Student: How does a binder grip a helical surface where greasy, aromatic side chains lie among glutamates and arginines? The target is a DUF2281 domain-containing protein from Chloroflexota.

Target sequence: MAVPRETILQELEGLPEDQLREVLEFILFLKFRREMERAWQHFAVAVKEARAITQERGITDEEVLAEIRAVRTKQ

Starting minibinder, 89 residues: RVSARDLPSLRRNILSAFRFYFGRKRDALGRRDRLSPALLRRMLSEIERRLEEGAPSWLITAVRAMRTPGGDDEAEMEAIADLFVRKAR

Predicted starting complex, target first:
């Protein structure tokens, strides 16, 4: 179904400046969220394999934290 | 299941997950002069929500540890990627 652009424009009429600013910020957030959805595919692929390895090879959160600490100690 | 011949791909994928998360945060923070504080906070919260909903526990734990001031995120990311490669062999 097509987006009712004309209805949205009609609803903006008469809004005070502070409410128009809130609407604008919501629009910016929706566009940001759409950008996140488009990028999510690459993230989902990247983590799927790692999830399988943690289950099959027994990588724990504690081992991951130990690697971070080891890097910090060497510096 | 991970094949041994895919280890370079595994390494790249681990690094890509970190770079996706930190890249999205960096992009949002780079816009901070053009955004209200409330909108910036919503954007950062959306990034965190997606991490918490879609990331494995080790990644959530790692990125939270890396937020500590003074950390070297790149060397830490590489060390974790190397851990996964060692375990996958």
């Amino acid at each position: 179904m097509a987006v009712p652009r004309e209805t949205i424009l009609q609803e903006l009429e008469g809004l005070p400046e502070d409410q128009l600013r809130e609407v604008l910020e919501f629009i910016l957030f929706l566009k940001f969220r759409r950008e996140m959805e488009r990028a999510w595919q690459h993230f989902a692929v990247a983590v799927k394999e790692a999830r399988a390895i943690t289950q099959e090879r027994g990588i724990t959160d504690e081992e991951v934290l130990a690697e971070i600490r080891a890097v910090r100690t060497k510096q | 299941r991970v094949s041994a011949r895919d280890l370079p791909s595994l390494r790249r994928n681990i690094l890509s997950a970190f770079r996706f998360y930190f890249g999205r945060k960096r992009d949002a923070l780079g816009r901070r002069d053009r955004l209200s504080p409330a909108l910036l906070r919503r954007m950062l919260s959306e990034i965190e929500r997606r991490l918490e909903e879609g990331a494995p526990s080790w990644l959530i734990t790692a990125v939270r540890a890396m937020r500590t001031p003074g950390g070297d995120d790149e060397a830490e990311m590489e060390a974790i990627a190397d851990l996964f490669v060692r375990k996958a062999r």

Tutor: It has to cover the nonpolar patches while giving nearby charges either partners or water. Every structure and outcome here is a computed prediction, not a measurement. Replacements are always in the binder, and each variant is compared with the incumbent, the best design so far.

Student: What does R50A+L59V+E76R+I80H do to affinity?

Tutor: It sharply reduces predicted affinity, and no reliable pose emerges. Binder R50 and E76 originally form salt bridges with target E37 and R72, while binder L59 and I80 cover nonpolar side chains. Removing one charge, reversing another and disturbing that cover could all contribute.

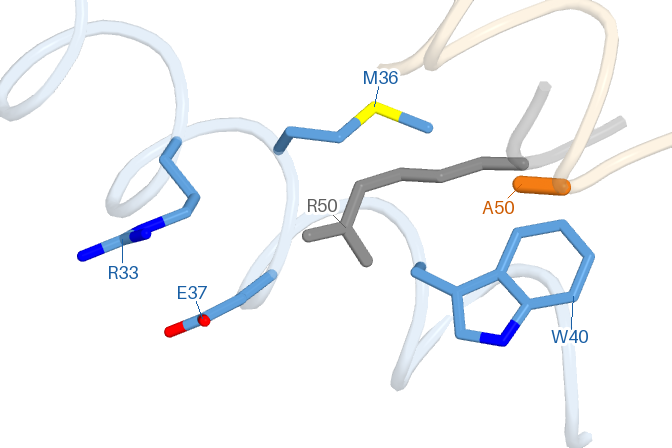
R50A near target R33, M36, E37 and W40, with the old side chain gray, the new one orange and target residues blue. These views use one predicted model apiece and draw its polar contacts as dashes; some don't hold up in repeat predictions, and the text doesn't count them.

Student: Would you expect L10W+L83Y to help the binder engage?

Tutor: No, it should hinder engagement. Tryptophan in the first helix meets the same target residues as leucine, E49 and I53. Tyrosine in the fourth helix hydrogen-bonds to target E63 but gives up target V64. These contacts don't reveal which replacement costs more.

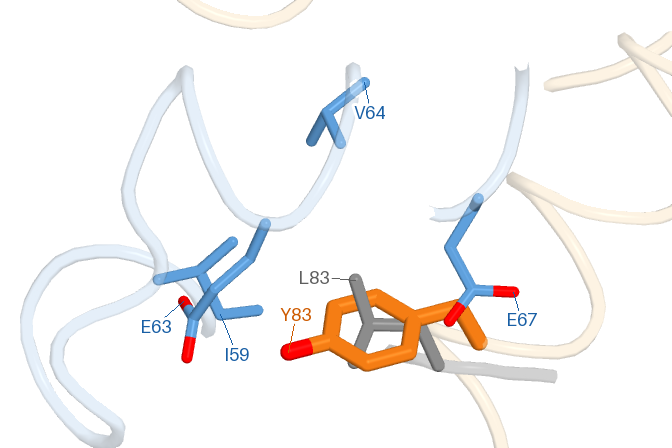
L83Y beside target I59, E63, V64 and E67.

Student: How does G54Q+L83F affect the favourability of binding?

Tutor: It goes up in the model, making this the incumbent. Glutamine keeps the backbone hydrogen bond to target R51 and adds contact with target W40. Phenylalanine trades target V64 for I59, still lying along target E63 and E67. Either new contact may help.

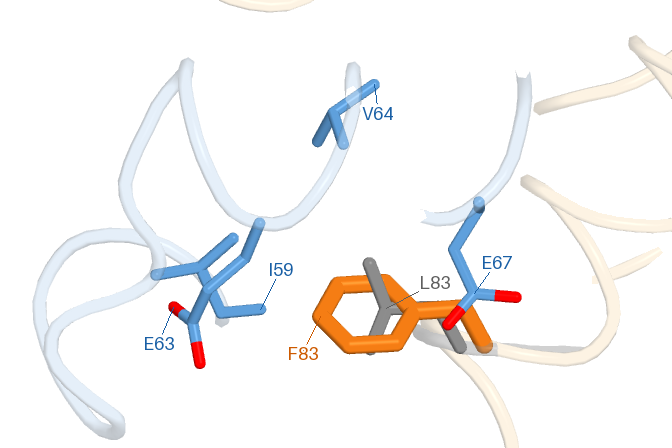
L83F among target I59, E63, V64 and E67.

Student: Is L10I+P56K+A62V+A79G a stronger binder than the incumbent?

Tutor: No, it is predicted to be much weaker. Of target E49, A50 and I53, position 10 retains only I53. Lysine loses the loop proline's hold on target V47 and only grazes R51. Valine settles against target V64 and I68, apparently without compensating, and glycine may loosen the fourth helix.

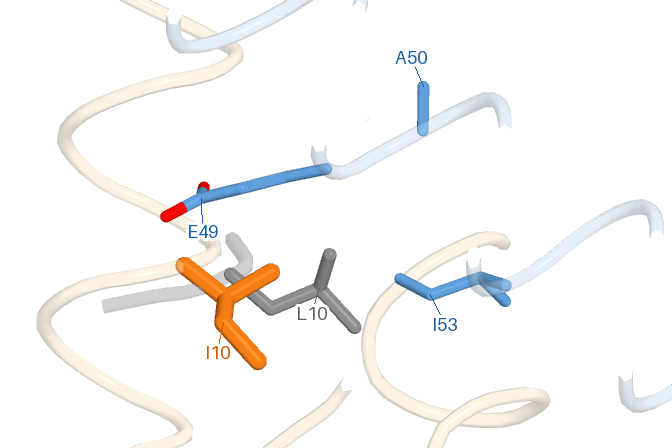
L10I facing target E49, A50 and I53.

Student: Does V2R+L59E improve or worsen binding?

Tutor: It greatly worsens modelled binding. Arginine abandons valine's contacts with target E49 and I53. Glutamate, in the third helix, still meets target F43, but a carboxylate against a nonpolar ring probably sheds water without gaining a partner.

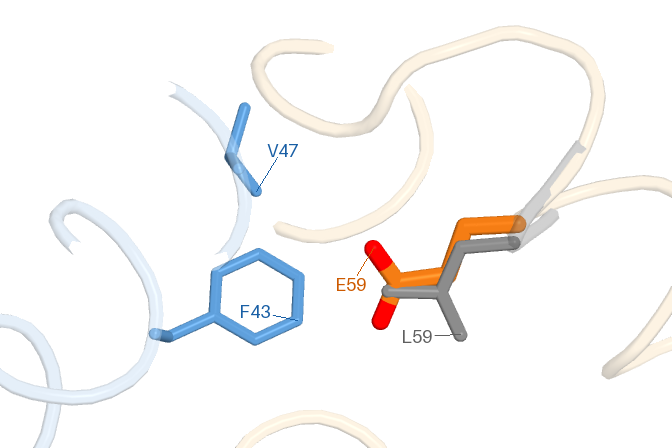
L59E next to target F43 and V47.

Student: What happens to affinity with L39A+R42A+E76A+F83L?

Tutor: Predicted affinity falls. The alanines in the second helix largely release target L28 and F29, position 76 loses its salt bridge to target R72, and leucine no longer reaches target I59. Binder D73 pairs with that arginine instead, seemingly not enough to compensate.

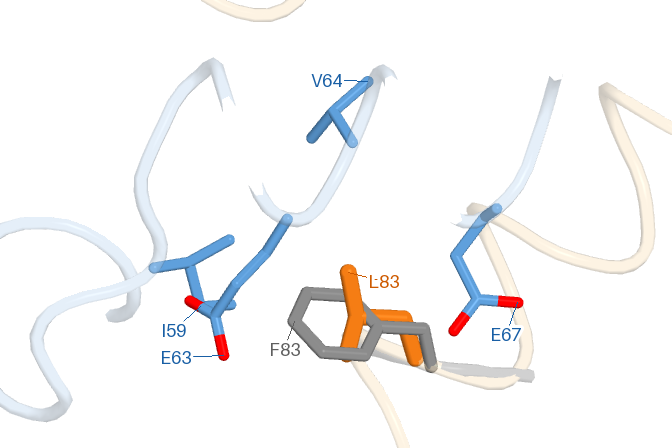
F83L with target I59, E63, V64 and E67.

Student: Should R31K+F83L help engagement?

Tutor: No, it is expected to hinder it. Neither arginine nor lysine at 31 holds a steady target contact here, while leucine again exchanges target I59 for V64. That points toward the lost ring, although contacts with target W40 and F43 also slip elsewhere.

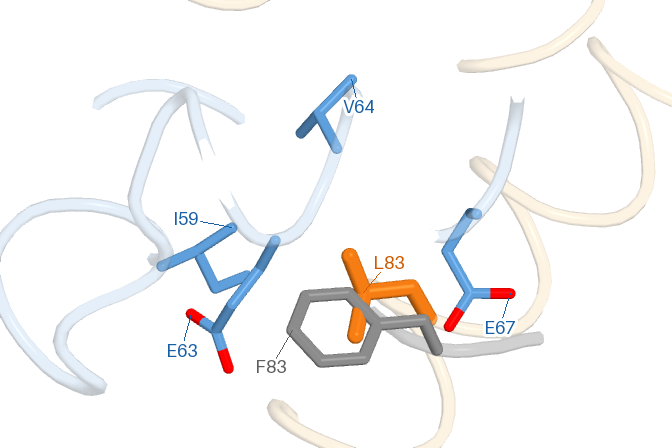
F83L alongside target I59, E63, V64 and E67.

Student: Does F20Y+D72Y make binding more favourable?

Tutor: No, computed favourability drops steeply. Tyrosine in the first helix hydrogen-bonds to the backbone of target M36 and touches target A39 and W40, but leaves target F43. The hydroxyl may pull the ring from a better seat. Loop position 72 goes from brushing target Q75 to no lasting contact.

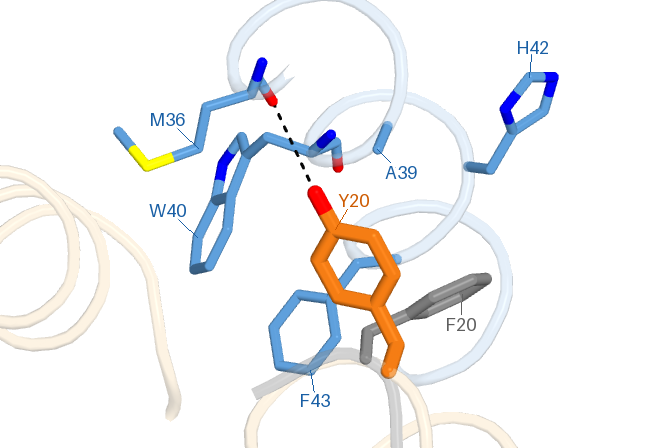
F20Y amid target M36, A39, W40, H42 and F43.

Student: Is L39A+D72G stronger than the incumbent?

Tutor: No, it is predicted to be about equivalent, so the incumbent stays. Alanine keeps target E25 but loses L28 and F29, and glycine has no steady partner. Binder M43 picks up target L28, which may cushion the loss.

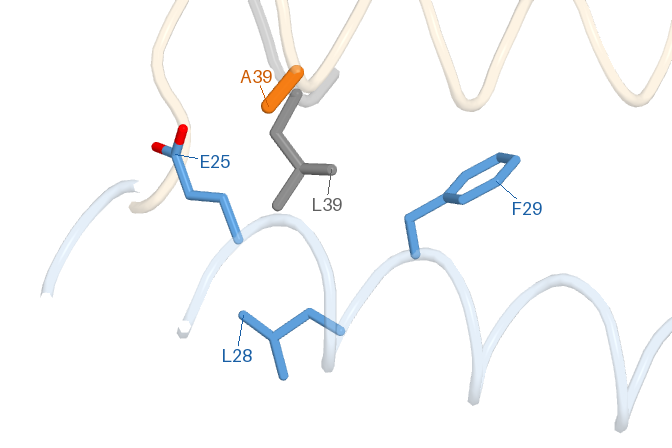
L39A opposite target E25, L28 and F29.

Student: Does K87D+R89M improve binding or worsen it?

Tutor: It worsens predicted binding considerably. Lysine lies against target I59 and pairs with target E63, and both original residues make backbone hydrogen bonds to target R57. Aspartate swaps its share for a salt bridge to that arginine, while methionine disengages. The new ion pair seems a poor trade for the anchoring of the binder's tail.

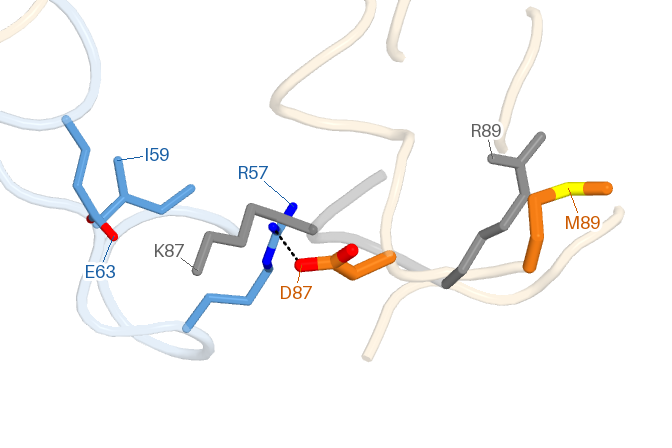
K87D+R89M near target R57, I59 and E63.

Student: What does I47N+R50F+E76D+A88P do to affinity?

Tutor: It lowers modelled affinity sharply. Asparagine scarcely reaches target F32 and M36, which isoleucine covers. Phenylalanine keeps target M36 and W40 but cannot pair with E37. Proline loses target I53 and, lacking an amide hydrogen, may distort the helix end, where the backbone bond to target R57 disappears. Aspartate preserves the bridge to target R72.

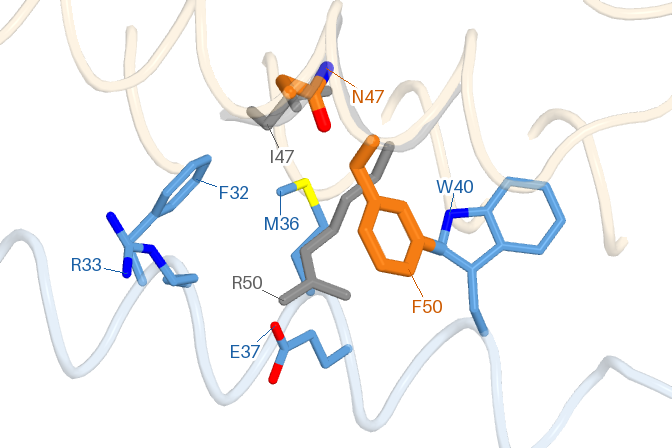
R50F+I47N against target F32, R33, M36, E37 and W40.

Student: Would you expect S36K+A55F to help?

Tutor: No, engagement should suffer. Lysine touches target E25 without serine's hydrogen bond. Phenylalanine reaches target W40 and V47 instead of F43, while binder P56 and L59 lose target V47 and F43 respectively. The bulky ring may crowd its neighbours away.

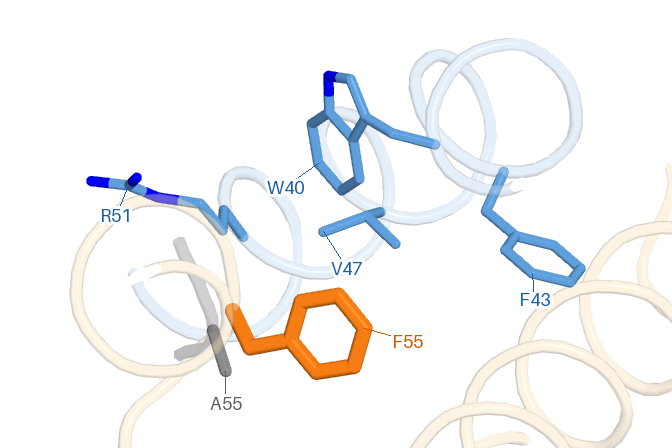
A55F among target W40, F43, V47 and R51.

Student: How does favourability respond to R1A+L59A?

Tutor: It goes down in the prediction. The terminal arginine only skims target E56, so shortening leucine is the likelier cause. Alanine hardly reaches target F43, and binder F20 loses that ring too.

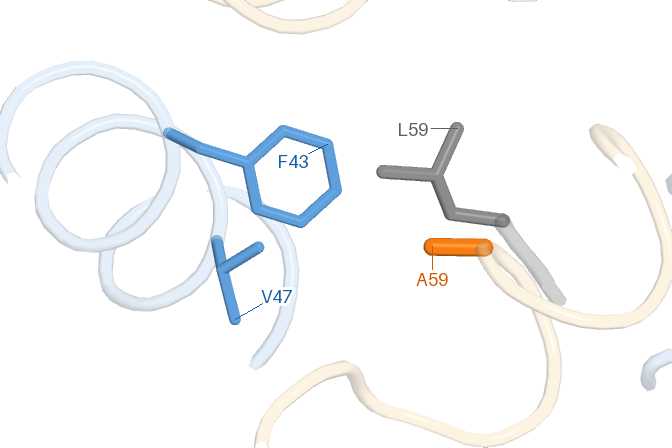
L59A facing target F43 and V47.

Student: Is L10Y+F20Y+A79L+F84K a stronger binder?

Tutor: No, it is computed to be far weaker, with no trustworthy pose. In the incumbent, binder L10 and F84 both cover target A50, binder F20 meets target F43, and binder A79 grazes target V71. Hydroxyls and a charge probably suit the first three sites poorly, but the effects can't be separated.

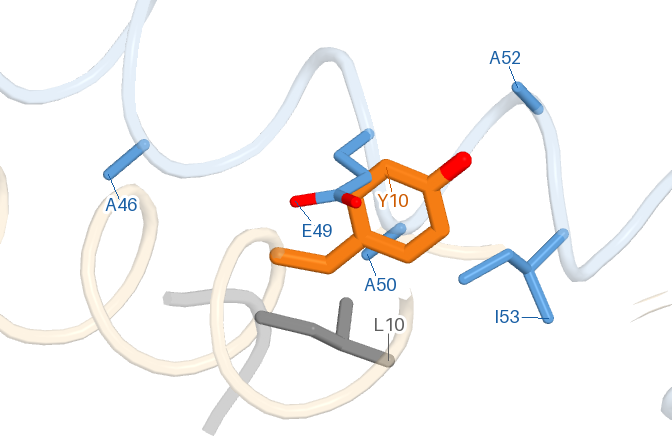
L10Y, laid onto the earlier design's pose, with target A46, E49, A50, A52 and I53.

Student: Can you tell me whether R24Q+L59F improves or worsens binding?

Tutor: It improves predicted binding and becomes the incumbent. Glutamine only brushes target M36, A39 and W40, where arginine rests on M36, and it removes a charge from a greasy patch. Phenylalanine keeps target F43, plausibly covering it more fully. Binder Y21 and P56 also gain target W40 and F43 respectively.

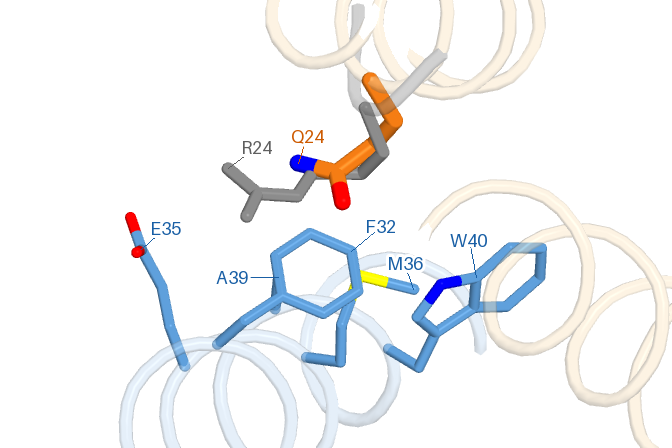
R24Q near target F32, E35, M36, A39 and W40.

Student: What does F20I+A65I+E76D+F83Y do to affinity?

Tutor: It raises predicted affinity, and all four are kept. Isoleucine at 20 trades target W40 for H42 while retaining A39 and F43, and binder Q24 now hydrogen-bonds to that tryptophan. Isoleucine at 65 adds nonpolar contact with target L65 and I68. Aspartate still bridges to target R72. Tyrosine keeps target I59 and hydrogen-bonds to target E63. The last two replacements also appear in losing variants, so neither can claim the gain alone.

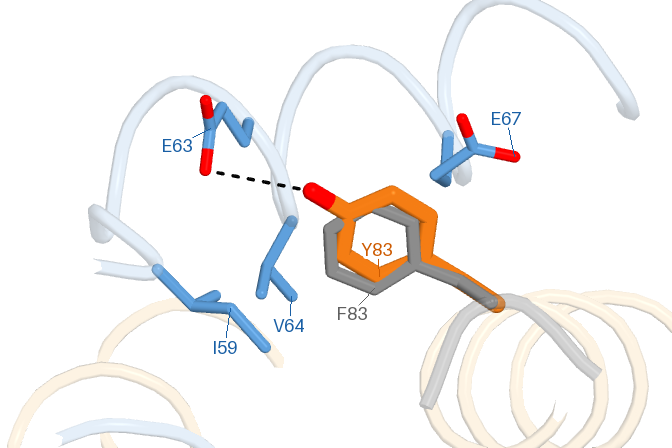
F83Y beside target I59, E63, V64 and E67.

Student: Which design is best overall?

Tutor: That last one, predicted to bind far better than the start, with a confidently modelled interface. It carries F20I+R24Q+G54Q+L59F+A65I+E76D+L83Y.

Final sequence: RVSARDLPSLRRNILSAFRIYFGQKRDALGRRDRLSPALLRRMLSEIERRLEEQAPSWFITAVRIMRTPGGDDEADMEAIADYFVRKAR

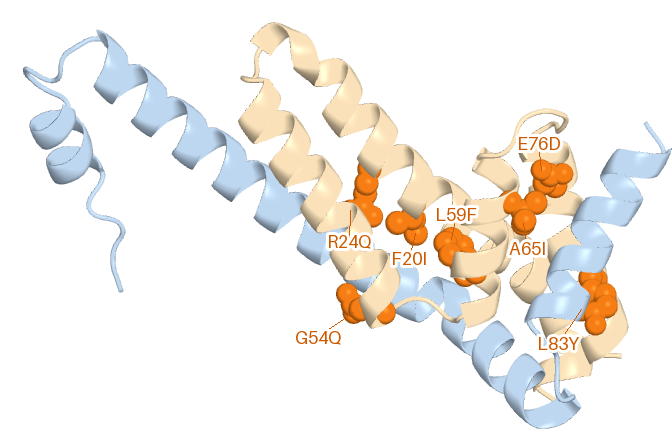
The final complex, with the target pale blue, the binder pale orange and side chains that differ from the start as orange spheres.

Student: So what does this target want from a binder?

Tutor: The predictions favor nonpolar cover along its helices. Target F43 is best served by a large hydrophobe at binder 59, with isoleucine or phenylalanine at 20 and a small residue at 55. Target A50 and I53 suit binder L10 and F84, target F32 suits binder M43 and I47, and target I68 suits isoleucines at binder 65 and 80. An aromatic ring at binder 83 reaches target I59, while binder 39 appears more forgiving.

Around that cover, they favor binder R50 opposite target E37, an acid at binder 76 opposite target R72, and a tail whose backbone holds target R57. Glutamines at binder 24 and 54 fit near target W40. Since replacements come in groups, these preferences remain inferences, but they argue against charging or shrinking binder 59, putting tyrosine at 20, crowding 10 or 55, and trading away established contacts for one new polar bond.